Researcher: This site, on an SH3 domain-containing protein from Actinomycetes, mixes aromatic rings with polar groups. A nanobody must cover the rings without burying polar atoms unpaired.

The target is: MKSWIARASVLVAAPALALGASGEAMAYSGNTWVYLNNSSAPNGYSAAMVHVDDGDLFRVYDNYADGYGVRGYLEVNTSGWVQLHSSYNGKGYISYSQFERDVVGNNSYRIKVCTFSGIEDTSPSACSGWKYFQE

The starting nanobody is: QVQLVESGGALVQPGGSLRLSCAASGFIDDLSALRWYRQAPGKEREWVAGMLPALGIISYEDSVKGRFTISRDDARNTVYLQMNSLKPEDTAVYYCNVLDGKDYWGQGTQVTVSS

Structure prediction before any mutation:
């Protein structure tokens, strides 16, 4: 389905359907996506993060270049949620940053993406919810 | 490895149209970022248009919005930039870029809008 139909009239439908995440996250071993909704962004969200199931790869997408950068977070639950990694994408336009991290079976993980006014800003302007996955 | 070859640059009068092509060799998955940049003489390279296929997102720099259209033909493994209502300010070398783990760049194609 992902073809040139990504013209403006189709863009909103496909990502919005992915946000019905509760059912799909439970049913599939594929990629795990989280989206930051932003009604001012051209297609209703300004950032995204993905765990690419094959290869233990994470990408942090910046979809809306308005002076904000994007930071993705990966956490693991041991005796509570602990940040395992974060990655900042400050390119400010159709771009992503990436990192690799071995995720271990039997552990619970979650990802979140937030916007910031700059790489040194520690107060996010907006955040997505957490998206959970296991290996 | 991805290699990119741009074509379609030409000399055109103001108000004219051009379509740039960026033929890719090698695999480009939907998780990539597909972009067009341009560089006018004496200026920094600037982003023009981009596409995130996995997210269904297309975006444009403000000065080209409504005039330029980025598109992709999966069967031909080719990215296009349709440029309409061209202005002298659009004169530049246009570069195709694919971000897939790292940046891959073409060598550029010259667009000249005579004024």

Modeller: Every structure and binding effect here is a computed estimate that would need checking by experiment. Numbering is sequential along each chain, not by an antibody scheme.

Researcher: What do the binder substitutions p.Ser32Val in CDR1 and p.Gly50Met in CDR2 do?

Modeller: The design ranks far worse than the start, with no reliable pose. Ser32 only grazes the target's Arg59 and Tyr96, and Gly50 its Ile94. Larger side chains may not fit, but neither can be singled out.

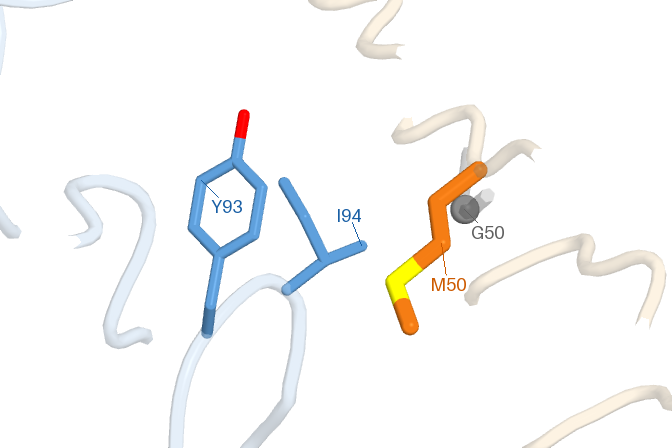
Position 50 with p.Gly50Met near target Tyr93 and Ile94, with the old residue gray, the new orange and the target blue. The close-ups each come from a single predicted structure, whose polar contacts are dashed; the text goes by what most predictions agree on, which may be fewer bonds.

Researcher: And p.Leu31Trp and p.Arg35Tyr in CDR1, with p.Ala54Asp in CDR2?

Modeller: Predicted affinity falls sharply, and the pose is uncertain. Leu31 normally packs against the target's Trp33 and Val52, Ala54 against that same tryptophan, and Arg35 hydrogen-bonds to target Ile94's backbone. Added bulk, a misplaced charge or a lost bond could each contribute.

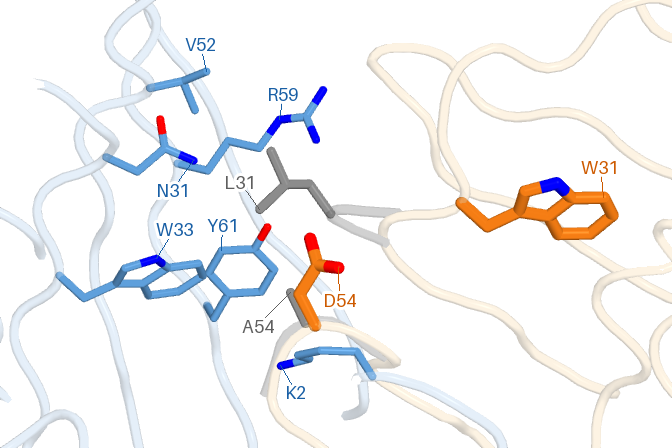
Substitutions p.Leu31Trp and p.Ala54Asp, overlaid on the earlier pose, near target Trp33, Val52 and Tyr61.

Researcher: What about p.Leu99Gln in CDR3?

Modeller: It ranks far worse. Leu99 lies against the target's Ser95 and Tyr96, with a backbone hydrogen bond to the latter. Glutamine yields no dependable pose, so losing nonpolar packing may be costly in this background.

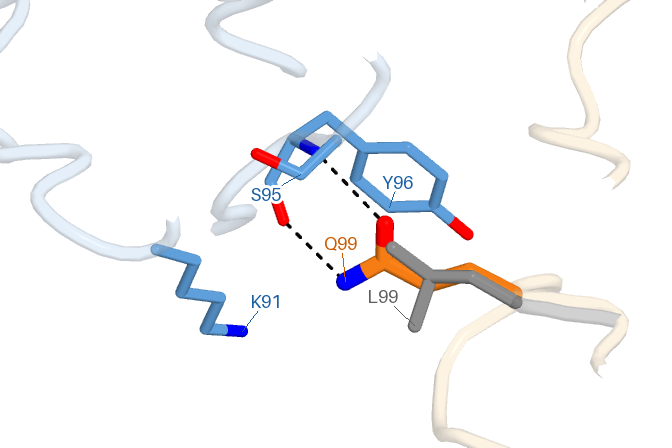
Substitution p.Leu99Gln beside target Ser95 and Tyr96.

Researcher: How does p.Ile57Val in CDR2 fare?

Modeller: It is predicted to bind more tightly and becomes the running best. Isoleucine touches the target's Asn43, Tyr45 and Asn63, whereas valine touches Pro42 and Asn63. One carbon fewer may let the loop settle more comfortably.

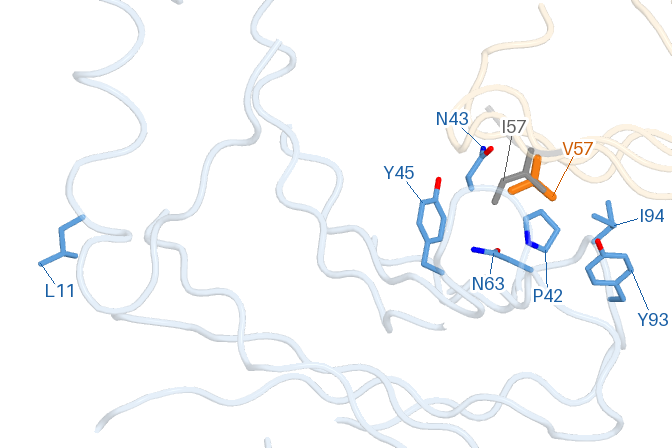
Substitution p.Ile57Val among target Pro42, Asn43, Tyr45 and Asn63.

Researcher: On that background, p.Leu55Ser and p.Val57Ala in CDR2, with p.Gly101Asn in CDR3?

Modeller: Predicted affinity drops steeply, with no trustworthy pose. Leu55 had nestled among the target's Trp33, Tyr35, Tyr45, Ala48 and Tyr61, and Gly101's backbone had bonded to target Tyr96. Shrinking two hydrophobic side chains plausibly leaves rings uncovered, though Asn101 may also matter.

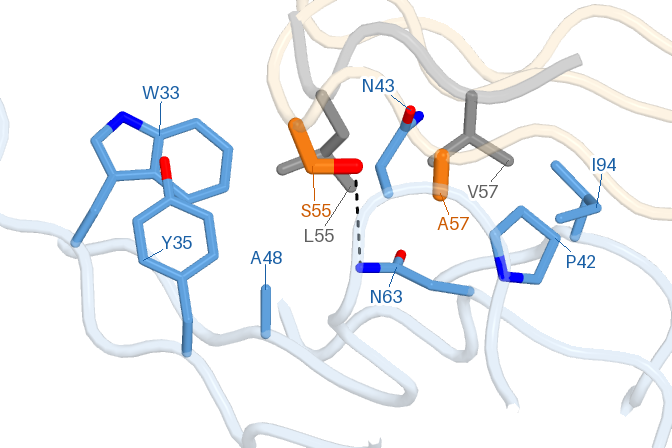
Substitutions p.Leu55Ser and p.Val57Ala near target Trp33, Tyr35, Pro42 and Asn63.

Researcher: What follows from p.Ala33Pro and p.Leu34Arg in CDR1?

Modeller: This design ranks better and is the new running best. Alanine barely reaches the target, while proline packs against its Tyr61, Ile94 and Tyr96. Arg34 makes no lasting contact, where leucine brushed Ile94. The pose shifts, and binder Arg35 lets go of Ile94. Proline's packing may explain the gain, but the substitutions are not separated.

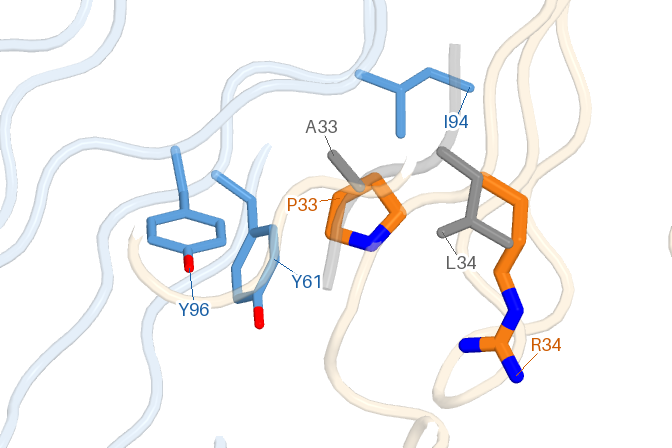
Substitutions p.Ala33Pro and p.Leu34Arg by target Tyr61, Ile94 and Tyr96.

Researcher: And p.Gly101Ser in CDR3?

Modeller: Predicted affinity is essentially unchanged, so the running best stays. Serine keeps the backbone bond to target Tyr96 and adds a hydrogen bond to target Gln98. That may merely replace a bond to water.

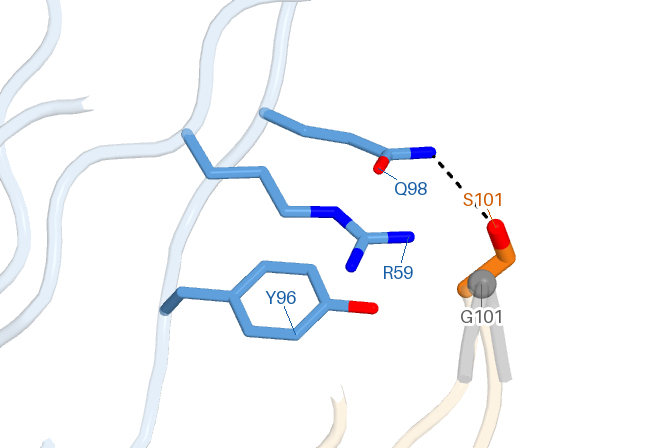
Substitution p.Gly101Ser beside target Tyr96 and Gln98.

Researcher: What of p.Pro33Glu in CDR1, with p.Met51Arg and p.Ser59Ala in CDR2?

Modeller: The design is predicted to bind far more weakly, and no pose is convincing. All three original residues lie near the target's Ile94, Met51 only marginally. Charges beside this hydrophobic patch could be expensive to strip of water.

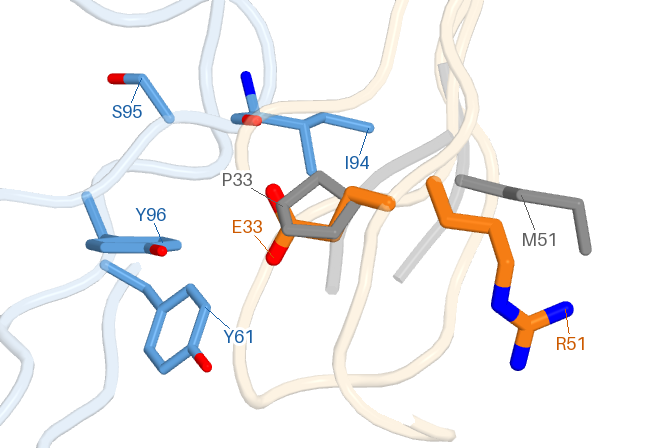
Substitutions p.Pro33Glu and p.Met51Arg, overlaid on the earlier pose, near target Tyr61, Ile94 and Tyr96.

Researcher: And p.Pro33Val by itself?

Modeller: It ranks worse. Valine holds the target's Ile94 and Tyr96 but loses Tyr61, and binder Val57 leaves target Tyr45. Binder Arg35 regains its bond to Ile94, which apparently does not make up for the lost packing.

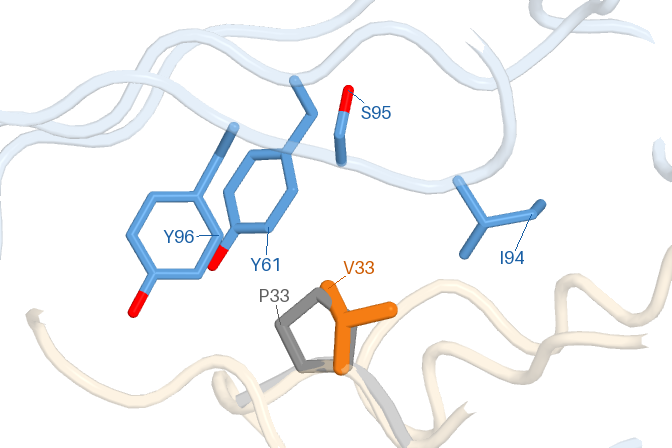
Substitution p.Pro33Val near target Tyr61, Ile94 and Tyr96, with the old binder overlaid on the new pose.

Researcher: How about p.Leu31Trp and p.Pro33Gly in CDR1, with p.Gly56Arg in CDR2?

Modeller: Predicted affinity falls a long way, leaving the pose unresolved. Glycine gives up proline's packing, tryptophan may crowd the target's Trp33 and Val52, and arginine replaces a glycine that skims target Asn43. Their effects cannot be separated.

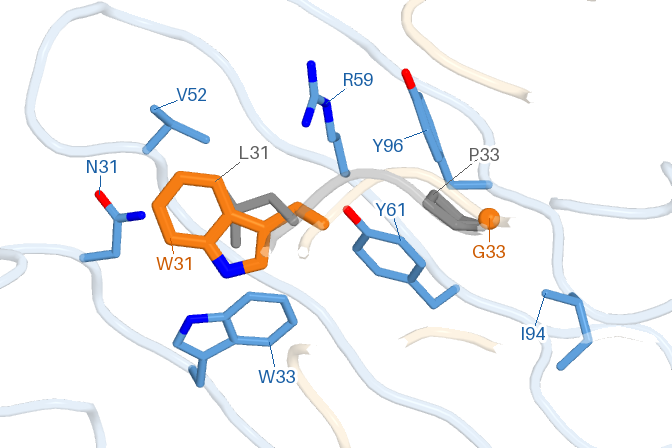
Substitutions p.Leu31Trp and p.Pro33Gly near target Trp33, Val52, Tyr61 and Ile94.

Researcher: What do p.Leu55Trp and p.Val57Ser in CDR2 give?

Modeller: A design predicted to bind more weakly. Tryptophan keeps the target's Trp33 and Tyr35, loses Tyr45, and reaches Ala48, Tyr61 and Asn63. Serine trades valine's packing for a hydrogen bond to Asn63. The pose shifts and binder Ala54 leaves target Trp33, so wider contact need not mean better fit.

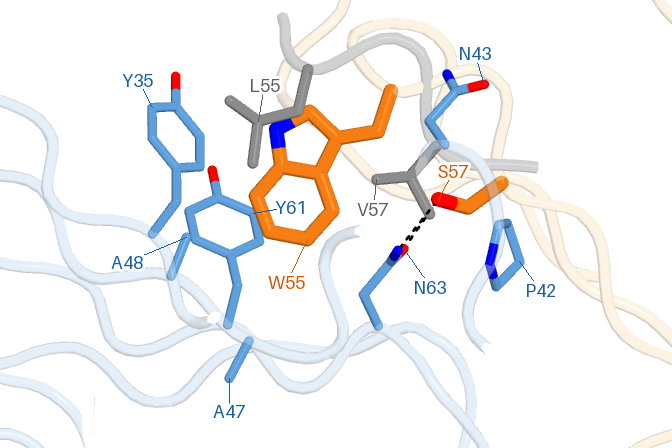
Substitutions p.Leu55Trp and p.Val57Ser near target Tyr35, Ala48, Tyr61 and Asn63.

Researcher: And p.Pro33Val, p.Ile58Thr and p.Leu99Gln, one in each CDR?

Modeller: Predicted affinity rises, making this the running best, although Val33 and Gln99 each ranked worse alone. Valine now retains target Tyr61. Gln99 gives up target Ser95 but packs on Tyr96 and hydrogen-bonds to its backbone. Thr58 has no steady contact, and isoleucine had little. Binder Arg35 also re-engages target Tyr93 and Ile94. The substitutions seem to depend on their background, and none earns sole credit.

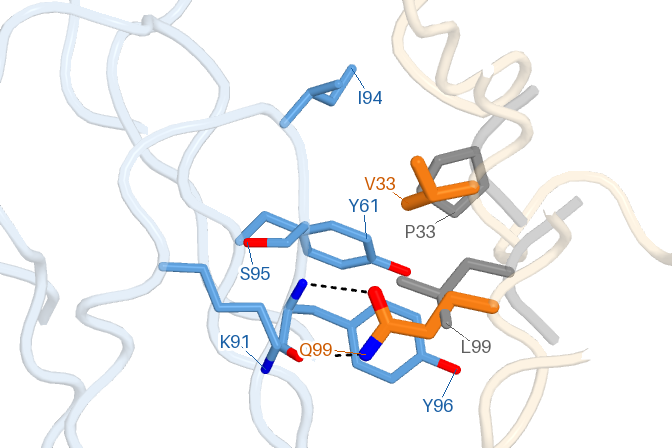
Substitutions p.Pro33Val and p.Leu99Gln near target Tyr61, Ile94 and Tyr96.

Researcher: From there, p.Leu31Val in CDR1 and p.Leu55Ile in CDR2?

Modeller: The pair ranks much worse. Val31 keeps the target's Trp33 but misses Val52, while Ile55 touches the same rings as leucine. In the binder's framework, Tyr37 loses target Tyr93 and Trp47 loses target Ala65. Branching near the backbone may disturb the seating, though the local contacts hardly explain so large a drop.

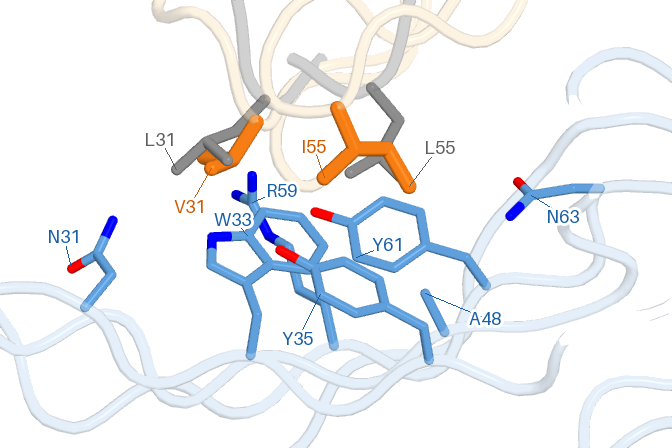
Substitutions p.Leu31Val and p.Leu55Ile near target Trp33, Tyr35 and Tyr61.

Researcher: What about p.Ser32Asp and p.Arg35Ile in CDR1?

Modeller: This design is predicted to bind much more weakly. Asp32 turns a glancing contact with target Arg59 into a salt bridge. Ile35 still touches target Tyr93 but loses arginine's packing and hydrogen bond at Ile94, which the bridge apparently cannot offset.

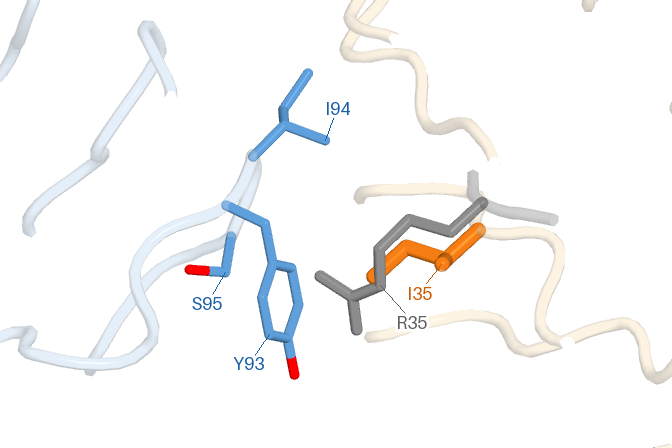
Substitution p.Arg35Ile by target Tyr93 and Ile94.

Researcher: And p.Arg35Lys?

Modeller: Predicted affinity falls. Lysine also keeps only target Tyr93, and binder Trp47 loses target Ala65. Charge alone seems insufficient: in this pose, arginine's longer reach and flat guanidinium probably secure the bond to target Ile94's backbone.

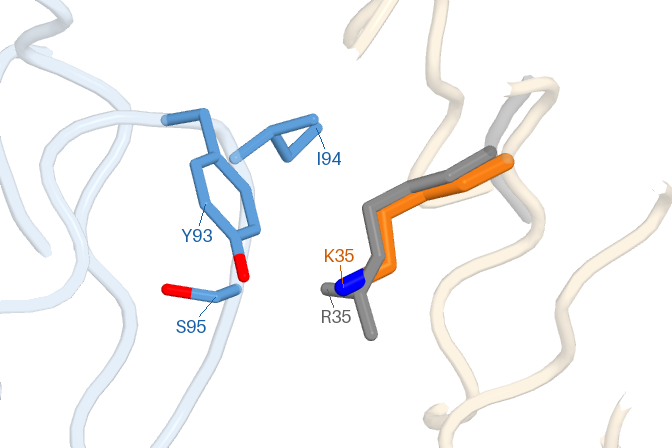
Substitution p.Arg35Lys by target Tyr93 and Ile94.

Researcher: Which design comes out best overall?

Modeller: The one carrying p.Ala33Val, p.Leu34Arg, p.Ile57Val, p.Ile58Thr and p.Leu99Gln. It ranks far better than the start, with a confidently predicted interface.

Its sequence is: QVQLVESGGALVQPGGSLRLSCAASGFIDDLSVRRWYRQAPGKEREWVAGMLPALGVTSYEDSVKGRFTISRDDARNTVYLQMNSLKPEDTAVYYCNVQDGKDYWGQGTQVTVSS

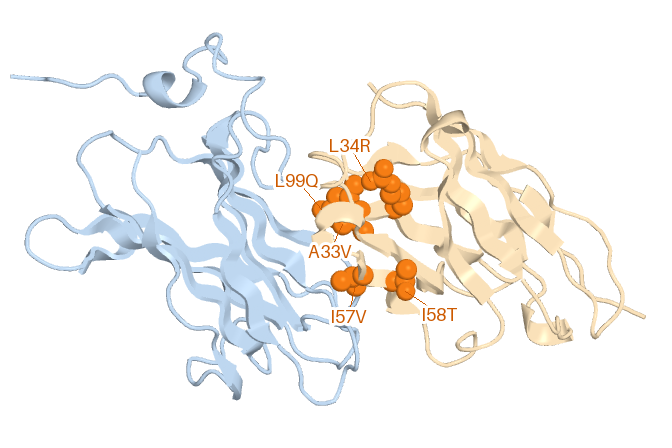
The final complex, with the target pale blue, the binder pale orange and side chains that differ from the start as orange spheres.

Researcher: What does this target want from a binder?

Modeller: The predictions favor leucines at binder positions 31 and 55 against the target's Trp33, a compact nonpolar residue at 33 against its Tyr61, Ile94 and Tyr96, and valine at 57 beside its Asn63. Binder Arg35 bonds to target Ile94's backbone, Gln99 and Gly101 to target Tyr96, and Asp100 pairs with target Arg59, while framework Tyr37 and Trp47 cover target Tyr93. Gln99 is favored only in the context of accompanying substitutions.

The predictions argue against replacing Arg35 in the final pose and, from combined substitutions only, against reshaping those leucines or putting charge beside the hydrophobic patches. An extra hydrogen bond or salt bridge does not by itself secure higher predicted affinity.